# A nanobody against Trypanosoma heat shock protein 67Bb

The target, heat shock protein 67Bb from Trypanosoma: MPLNYDQMVDLVNRNQSGESHIPIIDVRGEDEVSDTGMIPTAVNVPLNELADAVHLKDSAFAEKYGSEKPEKSKPVVLYCLKGMRAEKAREVLEQEGYTAINTYPGSWEEWSAHH

The starting nanobody, numbered sequentially along its chain: QVQLVESGGGLVQPGGSLRLSCAASGFTVNTATMAWFRQAPGKEREGVSWLFPGSDKTTYVDSVKDRFTISRHNANNTVYLQMNMLKPEDTAIYYCAARNPNLPPRPEARMDYWGQGTQVTVSS

The two are predicted to dock like this:
């Protein structure tokens, strides 16, 4: 299910307050994230690493990416720069058995324009 | 300002136990991923245990699983590492670390905050 900007702001606020713990994954390259930053509460798992990342042991994922590995049956939100890589990331996670995948198509481009 | 201060290290015999404490200030430990890392002489710093917010799930590297337990006590904003059945190979400087979800991550820094470390030596 695609999220709009207002829904993303609500999710980020709920993650920051501890009311929600829904993972937000930025699938842009590490260099892009280093240059611009990320949406608050997000973790960077580049698209080209995503399939391998979800096969890591939980401790290895935590050490590499700094967060809990998303559970396959629980919600996760994907974004990138403009939405295209997020849609590809959705396909990758579906193939890996994830069942509650959402995207933020406006992605970093829309988010940064408001912030 | 964020600060993490470790304590509880020391010298212990093999098979013994220690409990490390990490007192946090500047943020609330129950909103962050809290972790313990260690660095043995001549080796790279490695993650040991993680405690995640919300789910309160924990994970451990295989070498310490079933011997170490990470926990937190929200009332005093402190994270603990209970270390049982200690072995000489557990000898290291132990660091408390935290990821703050409200800060943008940097590429080389998977954890945002680090303590200064506390020495654990397991020796007969």
């Amino acid at each position: 299910m695609p999220l709009n900007y207002d829904q993303m702001v609500d999710l980020v606020n709920r993650n920051q307050s501890g009311e929600s713990h829904i993972p937000i994954i930025d699938v842009r390259g590490e260099d892009e994230v280093s240059d611009t930053g990320m949406i608050p509460t997000a973790v960077n798992v580049p698209l080209n690493e995503l399939a391998d990342a979800v096969h890591l042991k939980d401790s290895a994922f935590a050490e590499k990416y700094g967060s809990e590995k998303p559970e396959k049956s629980k919600p996760v939100v994907l974004y990138c720069l403009k939405g295209m890589r997020a849609e590809k990331a959705r396909e990758v996670l579906e193939q890996e058995g994830y069942t509650a995948i959402n995207t933020y198509p406006g992605s970093w481009e829309e988010w940064s324009a408001h912030h | 300002q964020v600060q993490l201060v470790e304590s509880g290290g020391g010298l212990v015999q093999p098979g013994g136990s220690l409990r490390l404490s990490c007192a946090a200030s500047g943020f609330t430990v129950n909103t962050a991923t809290m972790a313990w890392f260690r660095q043995a002489p001549g080796k790279e710093r490695e993650g040991v245990s993680w405690l995640f917010p919300g789910s309160d799930k924990t994970t451990y590297v295989d070498s310490v699983k079933d011997r170490f337990t990470i926990s937190r006590h929200n009332a005093n904003n402190t994270v603990y590492l209970q270390m049982n059945m200690l072995k000489p190979e557990d000898t290291a400087i132990y660091y408390c670390a935290a990821r703050n979800p409200n800060l943008p991550p940097r590429p080389e820094a998977r954890m945002d905050y680090w303590g200064q470390g506390t020495q654990v030596t397991v020796s007969s």

All structures and binding effects described here are computed predictions; none comes from a measurement.

## CDR2 and the target's D58–E68 stretch

The binder's F52, in CDR2, rests against target A62, S67 and E68. Which binds more strongly, F52I or the starting design? The starting design is predicted to, by a wide margin. With isoleucine, no reliable binding pose emerges. A smaller, branched side chain probably cannot replace the ring's broad, flat surface.

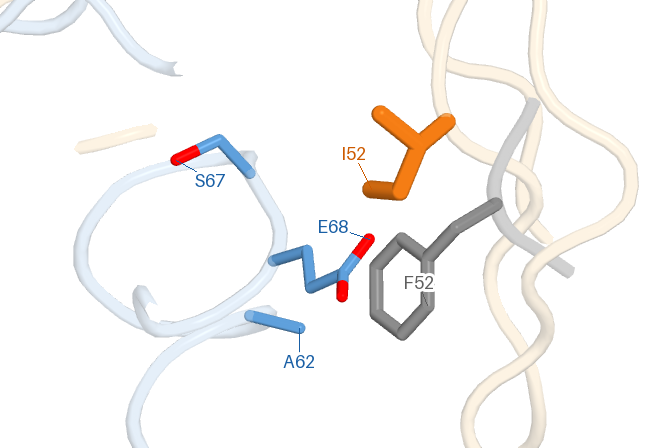
F52I beside target A62, S67 and E68, with the old side chain gray, the new one orange and target residues blue. Dashes in these pictures mark polar contacts in a single prediction; the discussion ignores those that don't recur across predictions.

Also in CDR2, T59 lies against target D58 and S59. Would T59E count as affinity-maturing? No, predicted affinity stays flat. Glutamate keeps both contacts while bringing its negative charge close to D58. Perhaps water softens the repulsion.

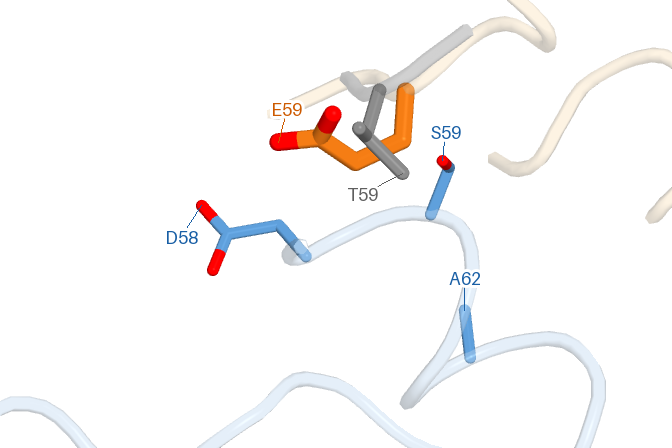
T59E with target D58, S59 and A62.

## CDR3 and CDR2 along the main contact surface

In CDR3, P105 touches target M38. Is P105V worth synthesizing for tighter binding? Yes, the prediction favors it. Valine makes no lasting target contact, so contacts do not explain the gain, though removing proline frees the backbone and supplies an NH group. P105V joins the parent, the best design so far, on which each new variant is built.

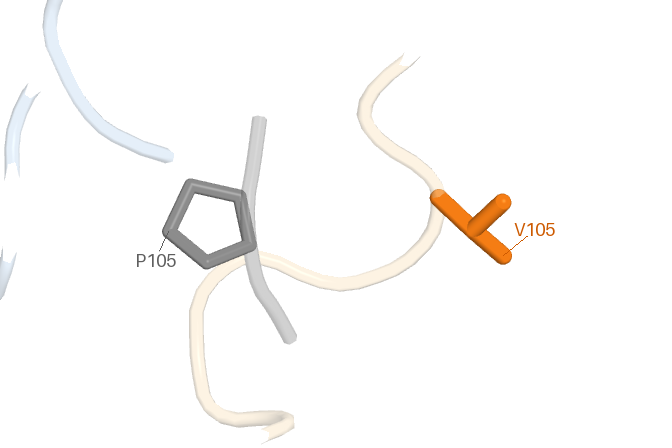
P105V, with the old binder overlaid on the new pose.

Binder F52 still sits on target A62, S67 and E68. How does F52W rank against the parent? The variant appears stronger in the prediction. Tryptophan covers the same residues, plausibly more fully, and the pose shifts. Binder N102 gains a backbone hydrogen bond to target Q16, P104 reaches target M38, and V105 pairs its backbone with target A42. Binder T59 loses a hydrogen bond to target S59, and P107 leaves target V33. F52W is carried forward.

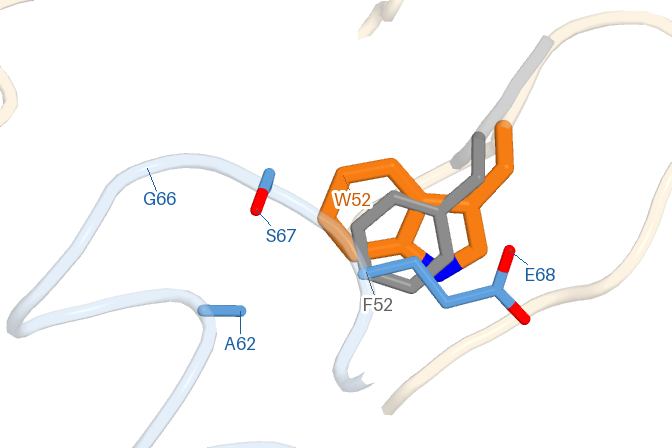
F52W among target A62, G66, S67 and E68.

The binder's P104, in CDR3, now leans on target M38. Does P104K mature affinity? No, it is predicted to erode it. Lysine finds no stable partner, and the binder's N102 and V105 lose their backbone bonds to target Q16 and A42. New contacts farther along the loop apparently cannot compensate. Proline's rigidity may be what aligns this segment.

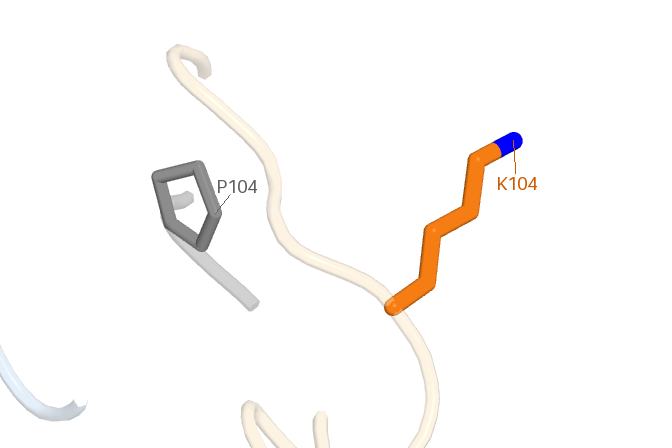
P104K, with the old binder overlaid on the new pose.

Binder V105 bonds backbone to backbone with target A42 and nestles against V43 and G66. Would V105W be worth making? No, it is expected to bind worse. Tryptophan lies against target V33 and M38 instead, and the bonds to target A42 and Q16 disappear. The ring seems too large for valine's site.

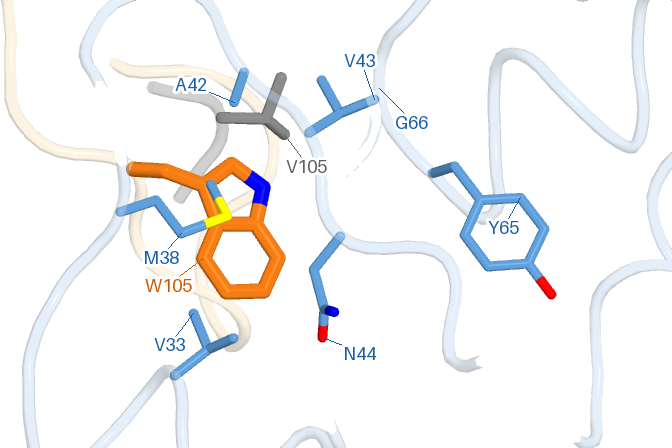
V105W with target V33, M38, A42, V43 and G66.

Back in CDR2, T59 touches target D58 and S59. Which is stronger, T59I or the parent? The parent, by a large predicted margin. Isoleucine touches the same residues, so the contacts leave the drop unexplained. Since glutamate is tolerated in the earlier background, this polar patch may simply suit a polar neighbor.

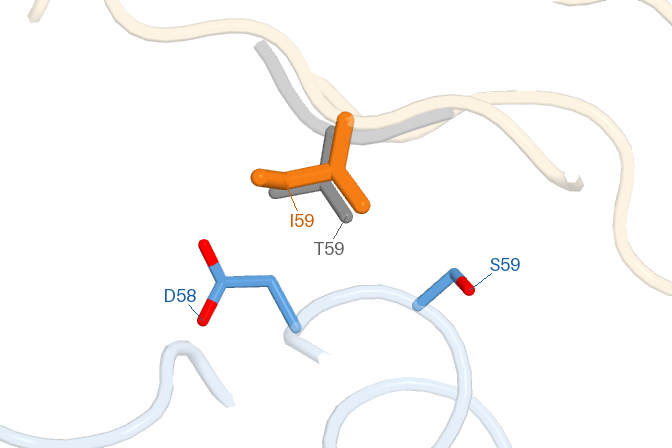
T59I next to target D58 and S59.

Would P104I, replacing the binder proline that rests on target M38, improve affinity? No, modelled affinity falls. Isoleucine keeps M38 and adds target G37, but the pose shifts. Although binder P101 gains a backbone bond to target T41, V105 loses its hold on target A42 and V43. Hydrophobic contact alone does not seem to replace proline.

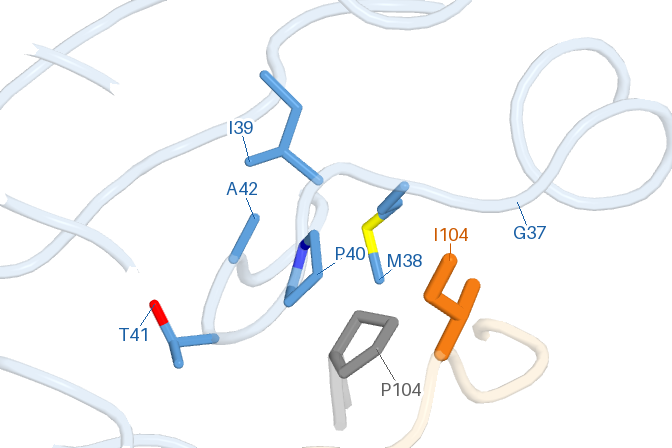
P104I with target G37, M38, P40 and A42.

Is P104E, which puts an acid at that same contact with target M38, worth synthesizing? No, the prediction is for weaker binding. Glutamate settles against target P40 in a shifted pose. Binder R99 now bonds to the backbone of target A42, while V105 no longer does. Both charges give the same outcome, which points toward loop shape as the cause.

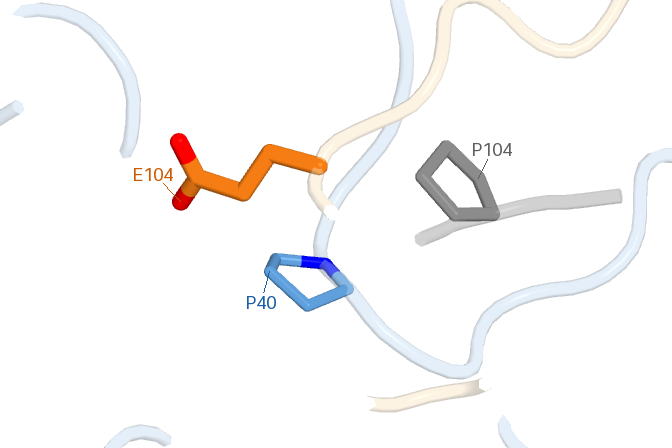
P104E near target P40, with the old binder overlaid on the new pose.

P104Q offers target M38 a neutral, polar neighbor in place of proline. Does the variant or the parent bind more strongly? The parent is predicted to. Glutamine forms a hydrogen bond to M38's backbone, yet binder N102 and V105 again lose their backbone bonds. Every replacement tried at 104 shares that loss, suggesting that proline matters for the geometry it gives its neighbors.

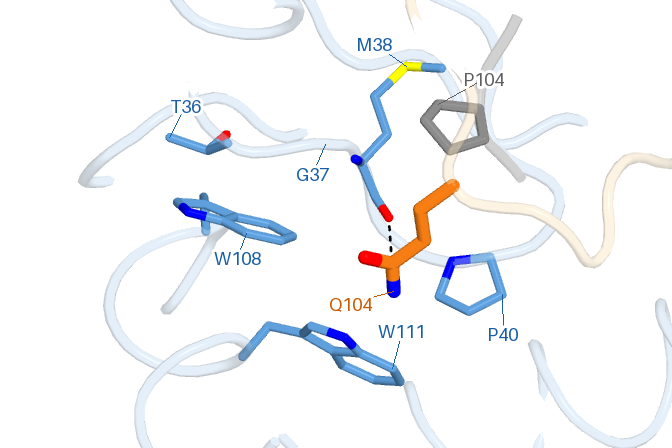
P104Q near target T36, G37, M38 and P40, with the old binder overlaid.

Binder V105 holds target A42 through its backbone and V43 and G66 through packing. Is the more conservative V105L affinity-maturing? No, computed affinity declines. Leucine only grazes target M38 and Y65, and its backbone no longer pairs with A42. It is just one carbon larger, but it branches farther from the backbone, which may spoil a snug fit.

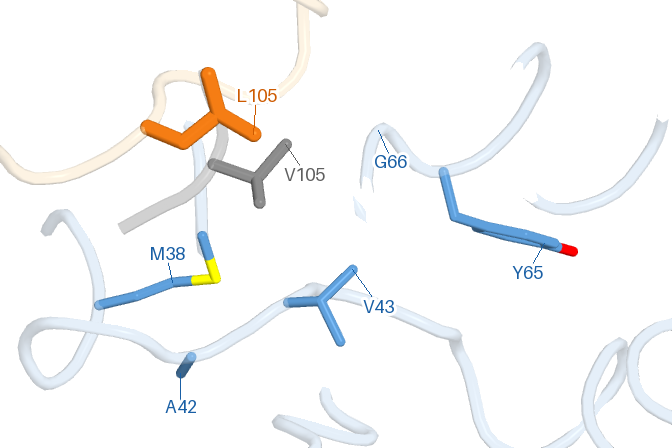
V105L with target M38, A42, V43, Y65 and G66.

Farther along CDR3, A109 touches target Y65. Is A109G worth making for tighter binding? Yes, it is predicted to bind better. Glycine forms a backbone-to-backbone hydrogen bond with target E63, while binder P107 takes up contact with Y65. Removing the methyl group likely lets the loop lie closer to the target's helix. A109G becomes part of the parent.

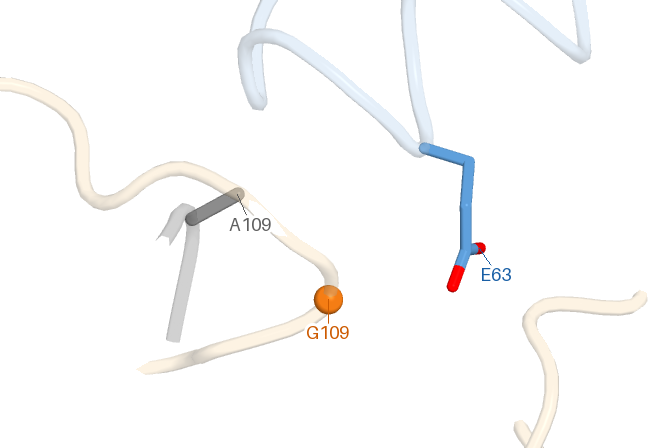
A109G near target E63, with the old binder overlaid on the new pose.

## The Q16–H21 edge and the CDR3 backbone

In CDR2, G54 just brushes target H21. How does G54H compare with the parent? The parent is modelled as the stronger binder. Histidine bonds to the backbone of target Q16 and contacts S17 and G18, while its own backbone bonds to H21. But the pose shifts: binder P53 leaves H21, and N102 and L103 lose their backbone bonds to target Q16 and T41. The local gains seem to cost CDR3 its alignment.

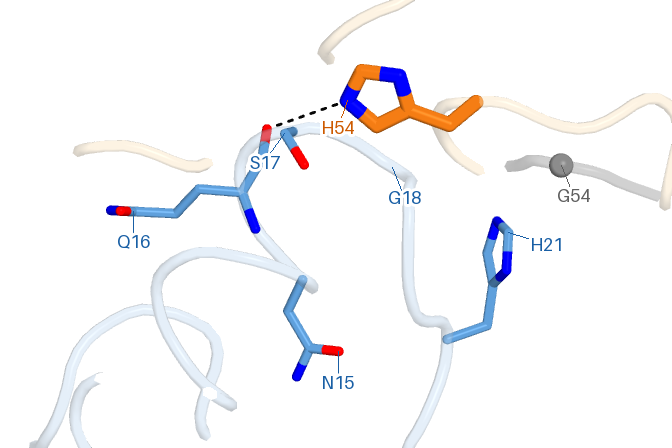
G54H with target Q16, S17, G18 and H21.

Would G54R, at the same light contact with target H21, mature affinity? No, predicted affinity drops sharply. Arginine makes the same local contacts as histidine, with the same losses at binder P53, N102 and L103. Like charges also approach each other, binder K57 near target K74 and binder E108 near target E30, which may deepen the penalty.

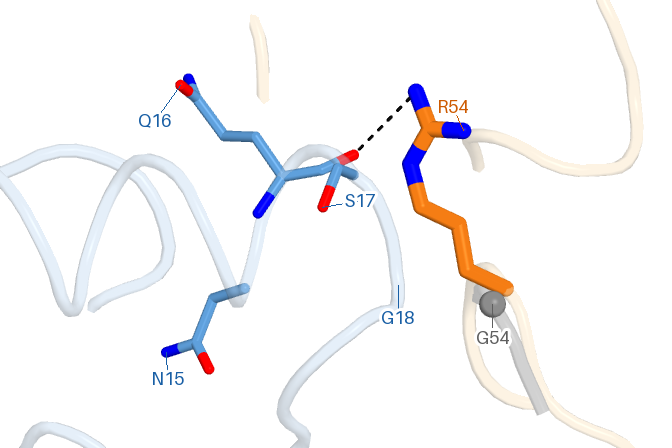
G54R near target Q16, S17 and G18, with the old binder overlaid.

In this parent, V105 pairs with the backbone of target A42 and fits among A42, V43, G66 and S67. Does V105F merit synthesis? No, it is expected to bind far worse. Phenylalanine ends up on target M38, and the backbone bonds to target A42, T41 and Q16 go. Like tryptophan and leucine, it seems too bulky for the site.

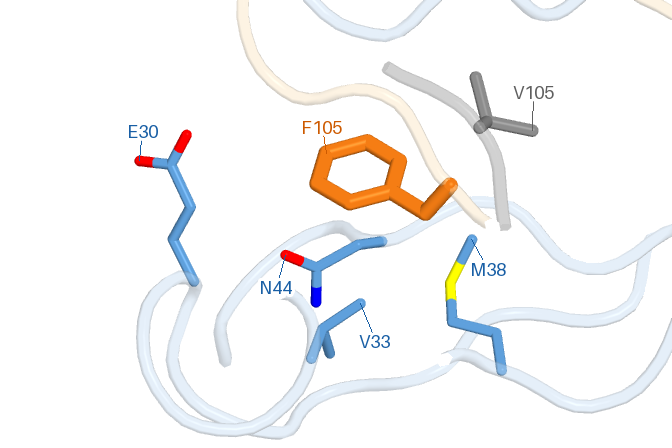
V105F near target E30, V33, M38 and N44, with the old binder overlaid.

The binder's P107, in CDR3, sits against target Y65. Which ranks higher, P107M or the parent? The parent is predicted to be much stronger. Methionine keeps no consistent contact, binder N102 and L103 lose their backbone bonds, and binder E108 approaches the like-charged target E30. This proline probably both stiffens the loop and provides a compact surface for the tyrosine.

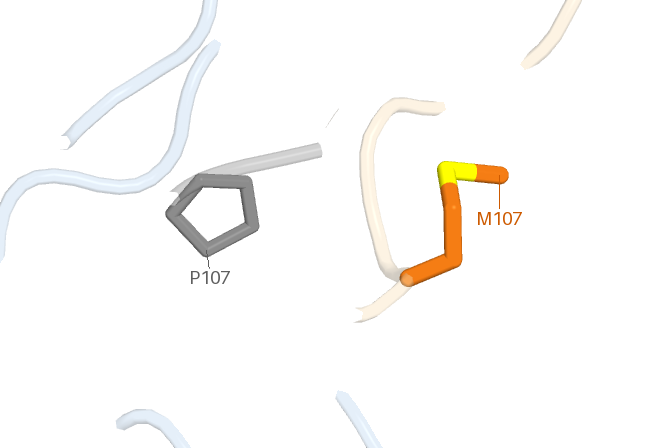
P107M, with the old binder overlaid on the new pose.

Binder G54 has only its faint contact with target H21. Is G54S an affinity-maturing mutation? No, predicted binding is about the same. Serine rests against H21 with no notable changes elsewhere. There appears to be room for a small side chain here, but little reward.

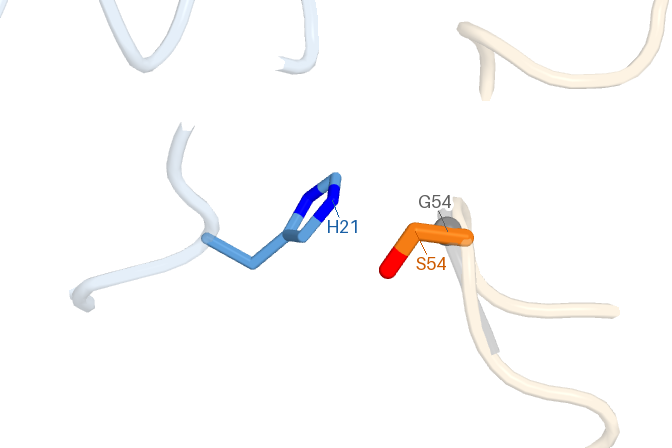
G54S beside target H21.

In CDR1, T31 skims target S17. Is T31Q worth synthesizing? Probably not, as computed binding looks unchanged. Glutamine touches S17 just as lightly, so this position likely lies too far out on the rim to contribute much.

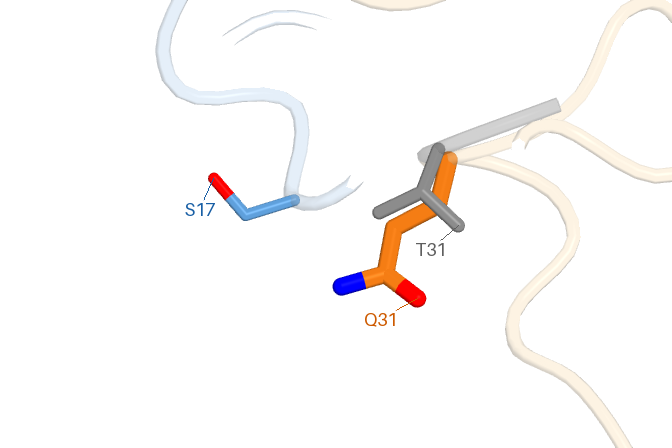
T31Q beside target S17.

Binder G109 bonds through its backbone to target E63. Which binds more strongly, G109I or the parent? The prediction favors the parent. Isoleucine loses that bond and has no steady contact of its own. Binder P107 also leaves target Y65, and V105 loses packing on target A42 and S67. Together with the alanine result, this suggests that a side chain here obstructs close approach.

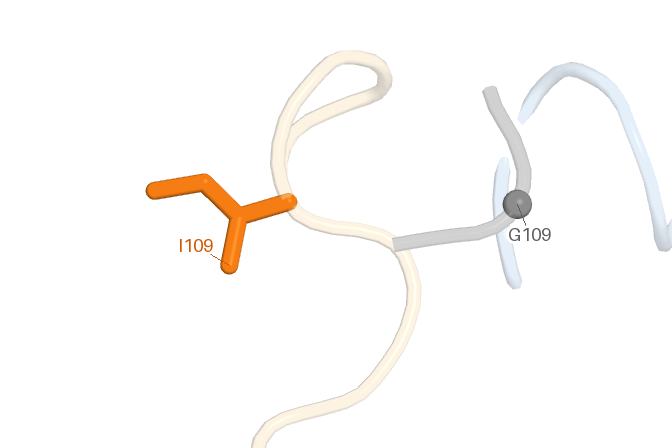
G109I, with the old binder overlaid on the new pose.

## The whole interface

The best design carries P105V, F52W and A109G. It is predicted to bind far better than the starting nanobody, with a confidently modelled interface.

Its sequence: QVQLVESGGGLVQPGGSLRLSCAASGFTVNTATMAWFRQAPGKEREGVSWLWPGSDKTTYVDSVKDRFTISRHNANNTVYLQMNMLKPEDTAIYYCAARNPNLPVRPEGRMDYWGQGTQVTVSS

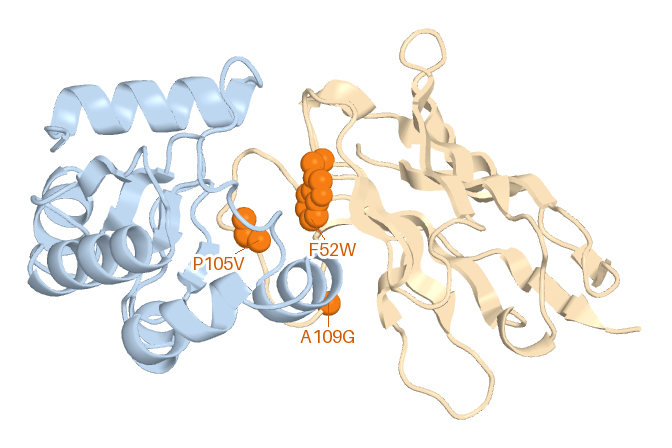
The final complex, with the target pale blue, the binder pale orange and the mutated side chains as orange spheres.

What does this target want from a binder? The predictions favor a large aromatic at binder position 52, with tryptophan best of those tried, covering target A62, S67 and E68. Around it, binder W50 lies on target S59, A62 and E63, and salt bridges join binder K57 to target E68 and E71, and binder D62 to target K57. These supporting positions are untested by mutation.

In CDR3, the predictions favor a shape that presents the backbone for hydrogen bonding: binder N102 to target Q16, L103 to target T41, V105 to target A42, and E108 and G109 to the target's helix at E63. That calls for proline at 104 and 107, compact valine at 105 and glycine at 109.

The predictions argue against replacing those prolines, adding bulk at 105 or 109, and putting isoleucine at 52 or 59. They favor keeping 54 small and 59 polar, while 31 tolerates glutamine. A new side-chain contact is not expected to pay when it costs CDR3 its backbone bonds.